A phenylalanine on a helix of the target, a BrnT family toxin from Pseudomonadota, sits in the middle of the site covered by this 81-residue minibinder. All structures and binding changes described here are predictions from a computational model, not laboratory observations.

Target sequence: MKFEWDEDKSVRNARKRGLPFEFAVPMFDGPCLEVSDDRQDYGETRIKALGVVSGRVLVCVYTWRGGNRRIISLRKANRKEADEYDRTFPG

Starting binder: MARRRARELAAHIRELERLLRELAAMPEEGGEELAIELIRDLVREGAEALARGEVPTERQVRFYRRLVGYLERLIRRREAR

A model of the two together, with the target as the first chain:
């Protein structure tokens, strides 16, 4: 398994943002724009990734747990983020 | 086998189509609209890929199966009091 997450958090994310964490999985099958996300002190490095699922740019925050990506949050990219993704990976 | 994966994906797509119809017959509720929209698009994309003769990966088959589970749970949540 290359992904893991807290199922209760996935359910809450789906209710709040319309995105269960399952949608992060195919996001990483294509090109991703990744940066370290250190805006919150969690005691470990978190990575913010921009990627595409079915024509929509999504933003996933995750951390590495061994060889797995542990998904922390998932949301739709805003206009600025989607533009940044498109500039980085022109189609 | 490649034929097994294609048959499994096709079965998941049919189930997703059924569940999406069931969901559409329920009263509209706010929330999770993005997930439903994405699933509709992914069902269309998967069906088109199979029609082109593309062989799905095991990861793709597992992903569509997870979508079935998600829609089943969503419908059950909307039916619960």
């Amino acid at each position: 398994m290359k992904f893991e997450w807290d199922e209760d958090k996935s359910v809450r994310n789906a209710r709040k943002r319309g995105l269960p964490f399952e949608f992060a999985v195919p996001m990483f099958d294509g090109p991703c724009l990744e940066v370290s996300d250190d805006r919150q002190d969690y005691g470990e490095t978190r990575i913010k990734a921009l990627g595409v699922v079915s024509g929509r740019v999504l933003v996933c925050v995750y951390t590495w747990r061994g060889g797995n990506r542990r998904i922390i949050s998932l949301r739709k990219a805003n206009r600025k983020e989607a533009d940044e993704y498109d500039r980085t990976f022109p189609g | 086998m490649a034929r097994r994966r294609a048959r499994e994906l096709a079965a998941h797509i049919r189930e997703l189509e059924r569940l999406l119809r069931e969901l559409a017959a329920m009263p509209e509720e706010g929330g999770e609209e993005l997930a439903i929209e994405l699933i509709r698009d992914l069902v269309r994309e998967g069906a088109e890929a199979l029609a082109r003769g593309e062989v799905p990966t095991e990861r793709q088959v597992r992903f569509y199966r997870r979508l079935v589970g998600y829609l089943e749970r969503l419908i059950r949540r909307r039916e619960a009091r």

That residue is Phe23, and the binder's second and third helices surround it with Ala35, Leu38, Ile39, Leu42, Phe63 and Leu67. Beside it runs a target loop containing Gly18, Leu19 and Pro20. The target's charged Arg15, Glu22, Asp29, Arg56 and Lys76 lie around this patch.

## Variant 1: E32M+L34A

With E32M+L34A, the binder is predicted to bind worse than the starting design. In a binder loop, Met32 keeps the contacts that glutamate made with the target's Ala14 and Arg15 and adds Val11, but it offers the arginine no negative charge. On helix 2, Leu34 rested against the target's Gly18, Leu19 and Lys76, whereas alanine only grazes Gly18.

The binder also shifts, and its Ala35 loses a backbone hydrogen bond to that glycine. Either mutation could be responsible, and neither is kept.

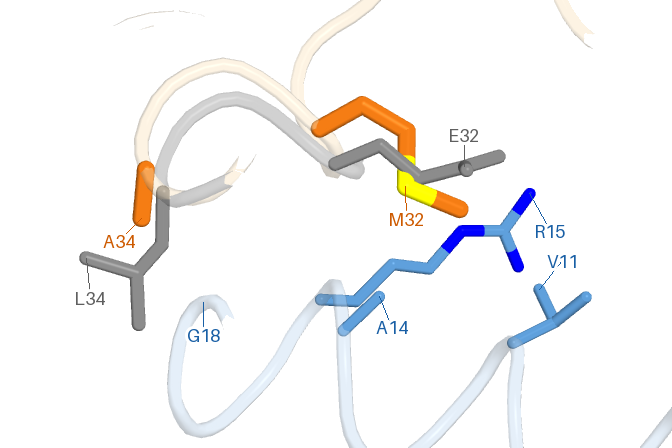
E32M+L34A near target Val11, Ala14, Arg15 and Gly18, with the old binder laid onto the new pose, old side chains in gray, new ones in orange and target residues in blue. Dashes in these pictures mark polar contacts in a single prediction; only those that persist from model to model count as bonds in the text.

## Variant 2: A35I

The A35I variant is predicted to bind far worse. Ala35, on helix 2, lies against the target's Pro20 and Phe23 while its backbone hydrogen-bonds to that of Gly18. With isoleucine there, the binder can no longer be placed reliably. Where two backbones come this close, there is probably no room for a branched side chain. The starting design stays.

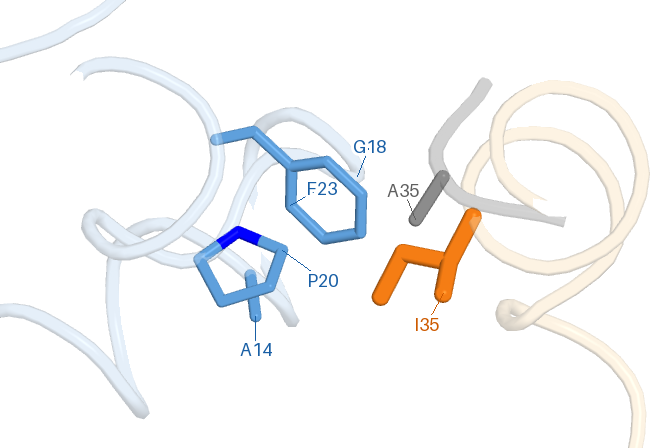
A35I with target Ala14, Gly18, Pro20 and Phe23.

## Variant 3: L38W+D41E

L38W+D41E is predicted to bind better and becomes the best design so far. On helix 2, Trp38 meets the target's Phe23 and Arg56 as leucine did, but with a broad ring suited to both aromatic and arginine neighbours. Asp41 had a salt bridge to Arg56, while Glu41 finds no lasting partner in this structure.

Elsewhere, the binder's Gly30 gains a backbone hydrogen bond and Glu32 a salt bridge, both to target Arg15, while Leu34 loses contacts and Ala35 its backbone hydrogen bond. Tryptophan is a plausible source of the gain, but this pair cannot establish that.

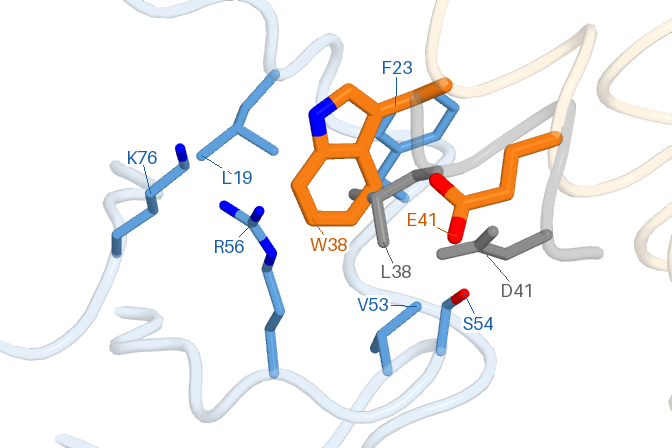
L38W+D41E with target Leu19, Phe23, Val53, Ser54, Arg56 and Lys76.

## Variant 4: R66N

Adding R66N gives a design predicted to bind far worse, so it is dropped. In the best design so far, Arg66 on helix 3 leans on the target's Val25. Asparagine only brushes Glu22, Val25 and Pro26, and a new salt bridge from binder Arg62 to target Asp29 does not compensate. Arginine has a long hydrocarbon stem, which likely covers nonpolar surface that a short, polar amide cannot.

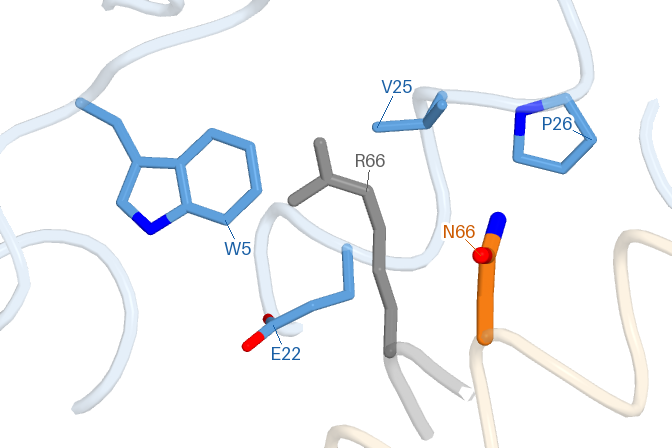
R66N with target Trp5, Glu22, Val25 and Pro26.

## Variant 5: R59K

The R59K variant is predicted to bind better, and the mutation is carried forward. Arginine and lysine at this helix 3 position both lie against the target's Asp29 and form a salt bridge with it. The one new contact is elsewhere, between binder Trp38 and target Leu58, so the local contacts do not explain the improvement.

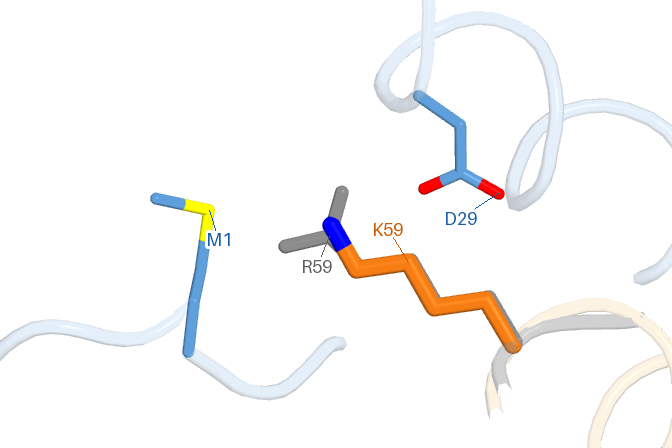
R59K with target Met1 and Asp29.

## Variant 6: R77F

With R77F, the design is predicted to bind far worse. Arg77, late in helix 3, touches the target's Val11 and sits near the like-charged Arg15. Phenylalanine removes that apparent repulsion and settles against Arg15, but the Val11 contact goes, as does the hydrogen bond from binder Gly30 to Arg15. The ring may disturb how that arginine meets the binder's loop. Arg77 stays.

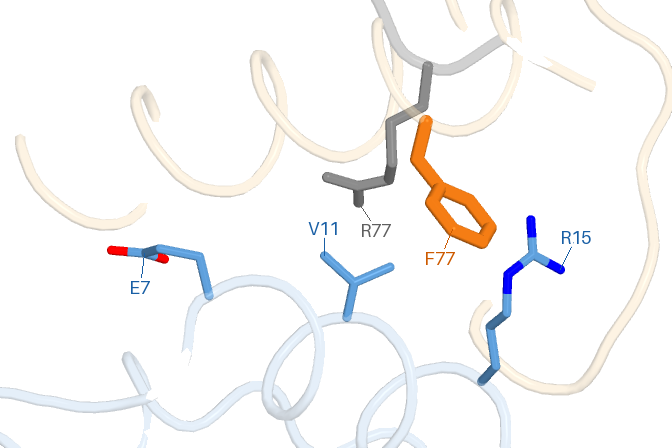
R77F with target Glu7, Val11 and Arg15.

## Variant 7: L34Y+E41Q

L34Y+E41Q leaves predicted binding about the same. Leu34 by now only skims the target's Arg17 and Gly18, whereas tyrosine lies against Gly18 and Lys76 and hydrogen-bonds to Arg56. Binder Glu41, which does form a salt bridge with Arg56 in the best design so far, gives way to a glutamine that makes a hydrogen bond instead. A gain at one position may cancel a loss at the other. The pair is not adopted.

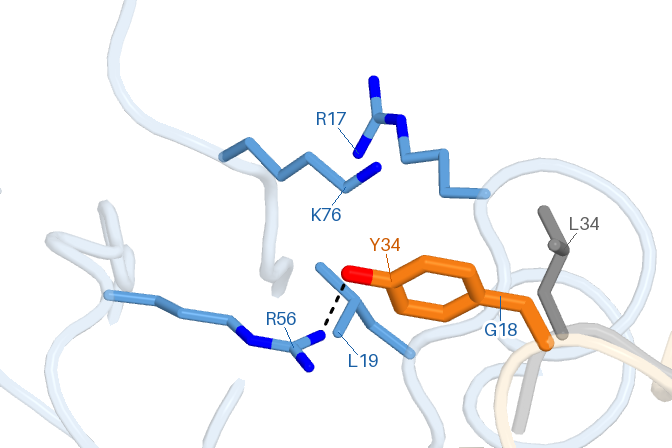
L34Y with target Arg17, Gly18, Leu19, Arg56 and Lys76.

## Variant 8: E28V+L34Y+L42I

The combination E28V+L34Y+L42I is predicted to bind about as well as the best design so far, which stands. Binder loop position 28 has no stable contact before or after, and position 42 on helix 2 barely reaches the target's Ser54 with either side chain. Tyr34 this time merely grazes target Gly18, so the same mutation need not make the same contacts in different company.

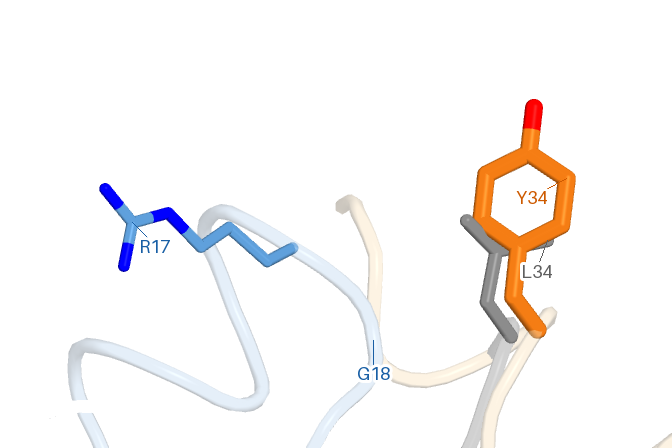
L34Y with target Arg17 and Gly18.

## Variant 9: I39R+E45K+R77F

I39R+E45K+R77F is predicted to bind far worse and is discarded. Previously, Ile39 on helix 2 touched the target's Phe23, Glu45 on the same helix hydrogen-bonded to Ser54, and Arg77 met Val11. The variant has no dependable bound arrangement to compare with these. Placing a charge in the nonpolar cluster is probably costly, but R77F was already harmful alone, so the blame cannot be divided.

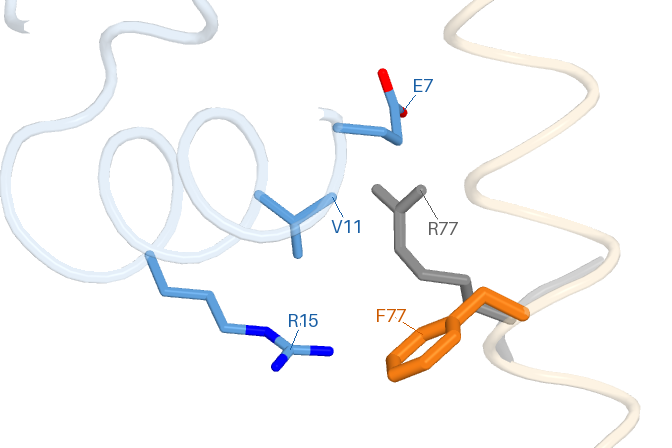
R77F with target Glu7, Val11 and Arg15, the variant laid onto the earlier design's pose.

## Variant 10: A35E+F63E

After A35E+F63E, the binder is predicted to bind far worse. Its Ala35 and, on helix 3, Phe63 both touched the target's Phe23, and neither glutamate does. Glu35 keeps only Gly18, while Glu63 keeps Pro26 and forms hydrogen bonds with Ser54. The binder shifts, and its Glu32 no longer rests on target Ala14 and Arg15. The new polar bonds apparently cannot repay the loss of nonpolar packing, and both mutations are left behind.

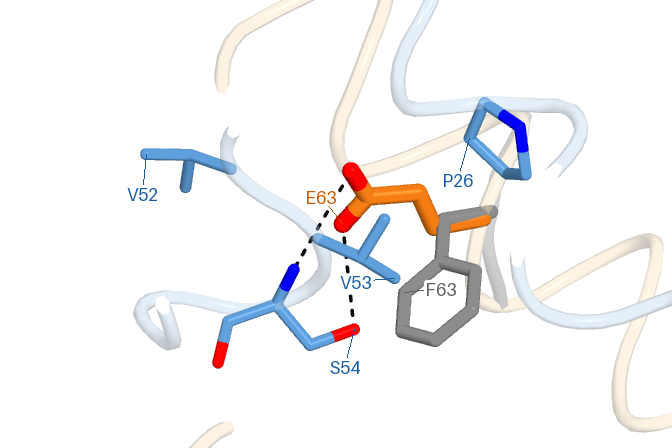
F63E with target Pro26, Val52, Val53 and Ser54, the old binder laid onto the new pose.

## Variant 11: W38L

The reversion W38L is predicted to bind worse. Trp38 spans the target's Leu19, Phe23, Val53, Ser54, Arg56 and Leu58, of which leucine reaches only Phe23 and Arg56. Binder Ala35 also loses touch with Phe23. Because Glu41 is unchanged, this variant isolates a benefit of tryptophan, most likely its fuller coverage of a largely nonpolar surface. Trp38 is retained.

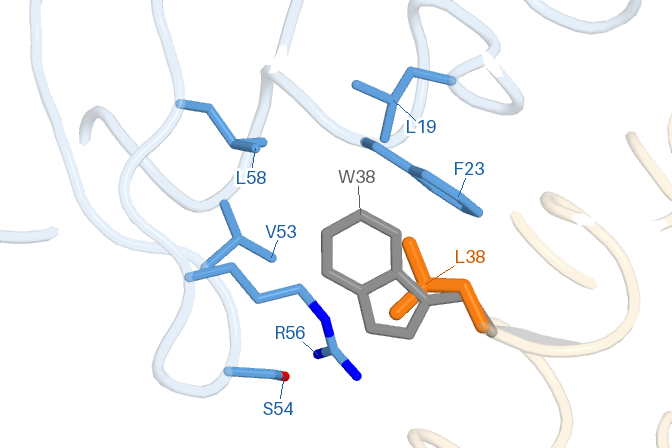
W38L with target Leu19, Phe23, Val53, Ser54, Arg56 and Leu58.

## Variant 12: L34Y+E58R+R66L

With L34Y+E58R+R66L, the binder is predicted to bind better, and all three mutations enter the best design so far. Tyr34 replaces leucine's glancing contacts with packing against the target's Gly18, Leu19 and Lys76 and a hydrogen bond to Arg56. Leu66 keeps arginine's contact with target Val25 and adds Glu22, consistent with a need for hydrocarbon there.

Position 58 on helix 3 has no consistent partner either way, though reversing its charge could act at a distance. Since earlier combinations containing Tyr34 were neutral and the other mutations were not tried alone, the credit belongs to the set.

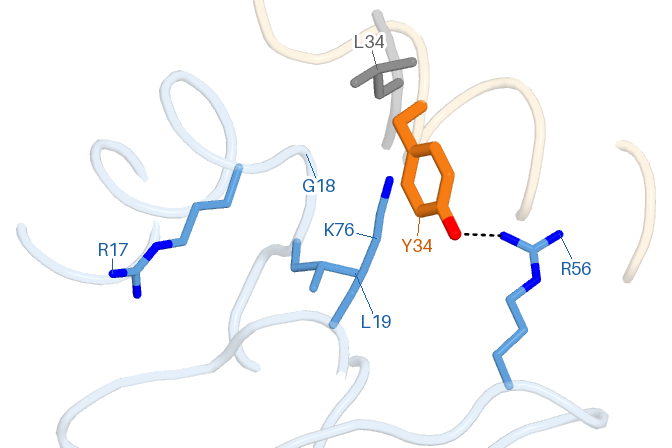
L34Y with target Arg17, Gly18, Leu19, Arg56 and Lys76.

## Variant 13: K59R+F63Y

Predicted binding is essentially unchanged by K59R+F63Y, and the pair is not kept. Arg59 preserves the salt bridge to the target's Asp29, while Tyr63 holds on to Pro26 but loses Phe23. Binder Arg77 gains a salt bridge to target Glu7, which may offset that loss. Lysine's earlier advantage is either masked here or dependent on its surroundings.

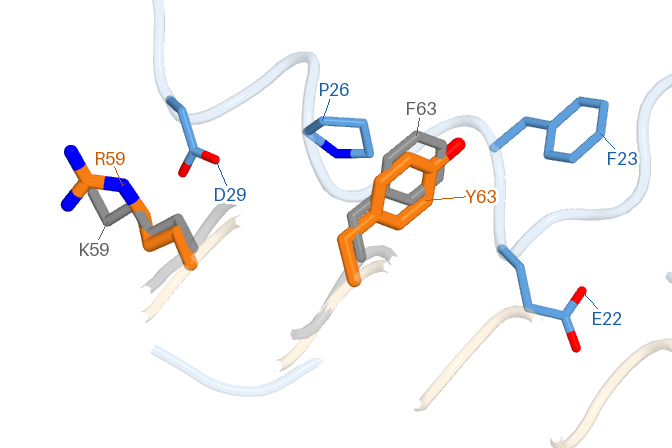
K59R+F63Y with target Glu22, Phe23, Pro26 and Asp29.

## Variant 14: A35I+R73E

A35I+R73E is predicted to bind far worse and is rejected. Ala35 sat against the target's Pro20 and Phe23, and Arg73 on helix 3 formed salt bridges with Glu7 and Glu22. No convincing placement emerges for the variant. Glutamate should be repelled by those acids, but A35I alone had the same effect earlier, so this says little about position 73.

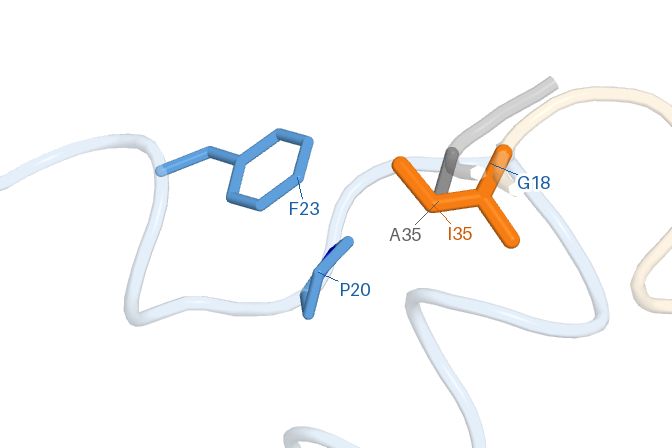
A35I with target Gly18, Pro20 and Phe23.

## Variant 15: Y34E+Q60K

The Y34E+Q60K variant is predicted to bind about equally well, leaving the best design so far in place. Glu34 stays against the target's Gly18 and gives up tyrosine's contacts with Leu19 and Arg56, but forms a salt bridge with Lys76. Position 60 on helix 3 makes no regular contact as glutamine or lysine. A charge pair seems able to stand in for the ring at position 34.

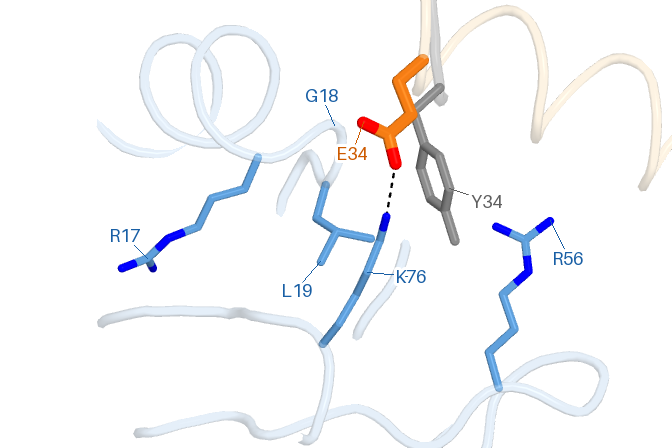
Y34E with target Arg17, Gly18, Leu19, Arg56 and Lys76.

## Variant 16: Y34K+K59R+R73N

With Y34K+K59R+R73N, the design is predicted to bind far worse, and none of the mutations is kept. Lys34 retains only a faint touch on the target's Gly18, perhaps because Arg56 and Lys76 repel it. Arg59 still meets Asp29, but without the salt bridge. Asn73 scarcely reaches Glu7 and loses arginine's salt bridges to Glu7 and Glu22. Any of these losses could contribute.

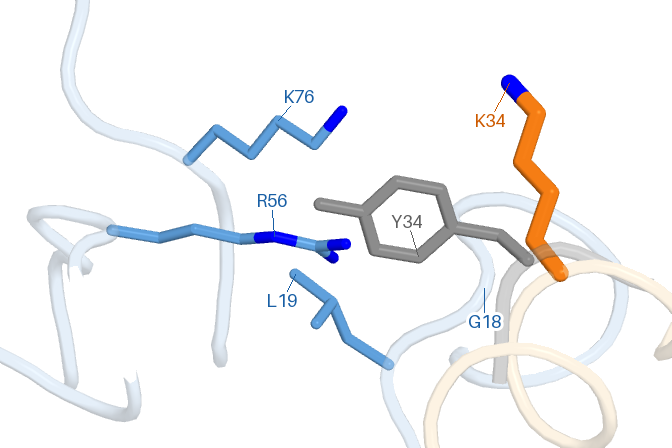
Y34K with target Gly18, Leu19, Arg56 and Lys76.

## The final design

The best design overall is variant 12, which carries L34Y+L38W+D41E+E58R+R59K+R66L relative to the start. It is predicted to bind far better than the starting binder, and its interface is modelled with confidence.

Final binder: MARRRARELAAHIRELERLLRELAAMPEEGGEEYAIEWIRELVREGAEALARGEVPTRKQVRFYRLLVGYLERLIRRREAR

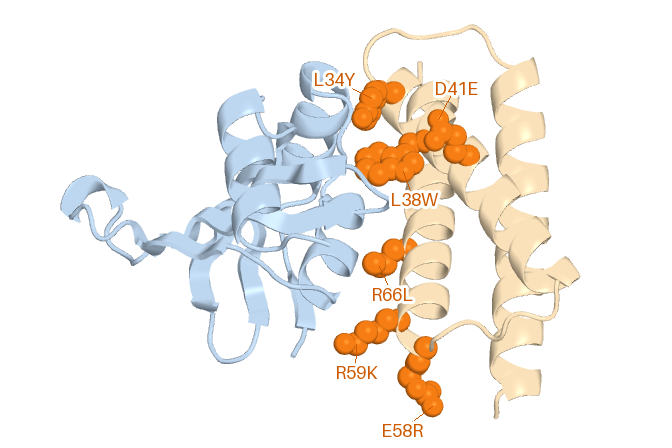
The whole final complex, with the target in pale blue, the binder in pale orange and side chains that differ from the start as orange spheres.

## What this target wants

The predictions favor a nonpolar cluster around the target's Phe23, built from binder Ala35, Trp38, Ile39, Phe63 and Leu67. Size matters within it: position 35 appears to need a small side chain, while position 38 does better with tryptophan than leucine. Binder position 66 seems to need enough hydrocarbon to cover target Val25, as leucine or arginine provides.

Around the cluster, the favored designs mostly complement the target's charges, with binder Lys59 facing Asp29, Arg73 facing Glu7 and Glu22, Glu32 facing Arg15, and Glu41 facing Arg56. Binder position 34 accommodates tyrosine or glutamate.

The predictions argue most directly against isoleucine at binder position 35, asparagine at 66 and phenylalanine at 77. On the weaker evidence of combined mutations, they also discourage alanine or lysine at 34, removing the positive charge at 73, and placing charged side chains against the target's Phe23.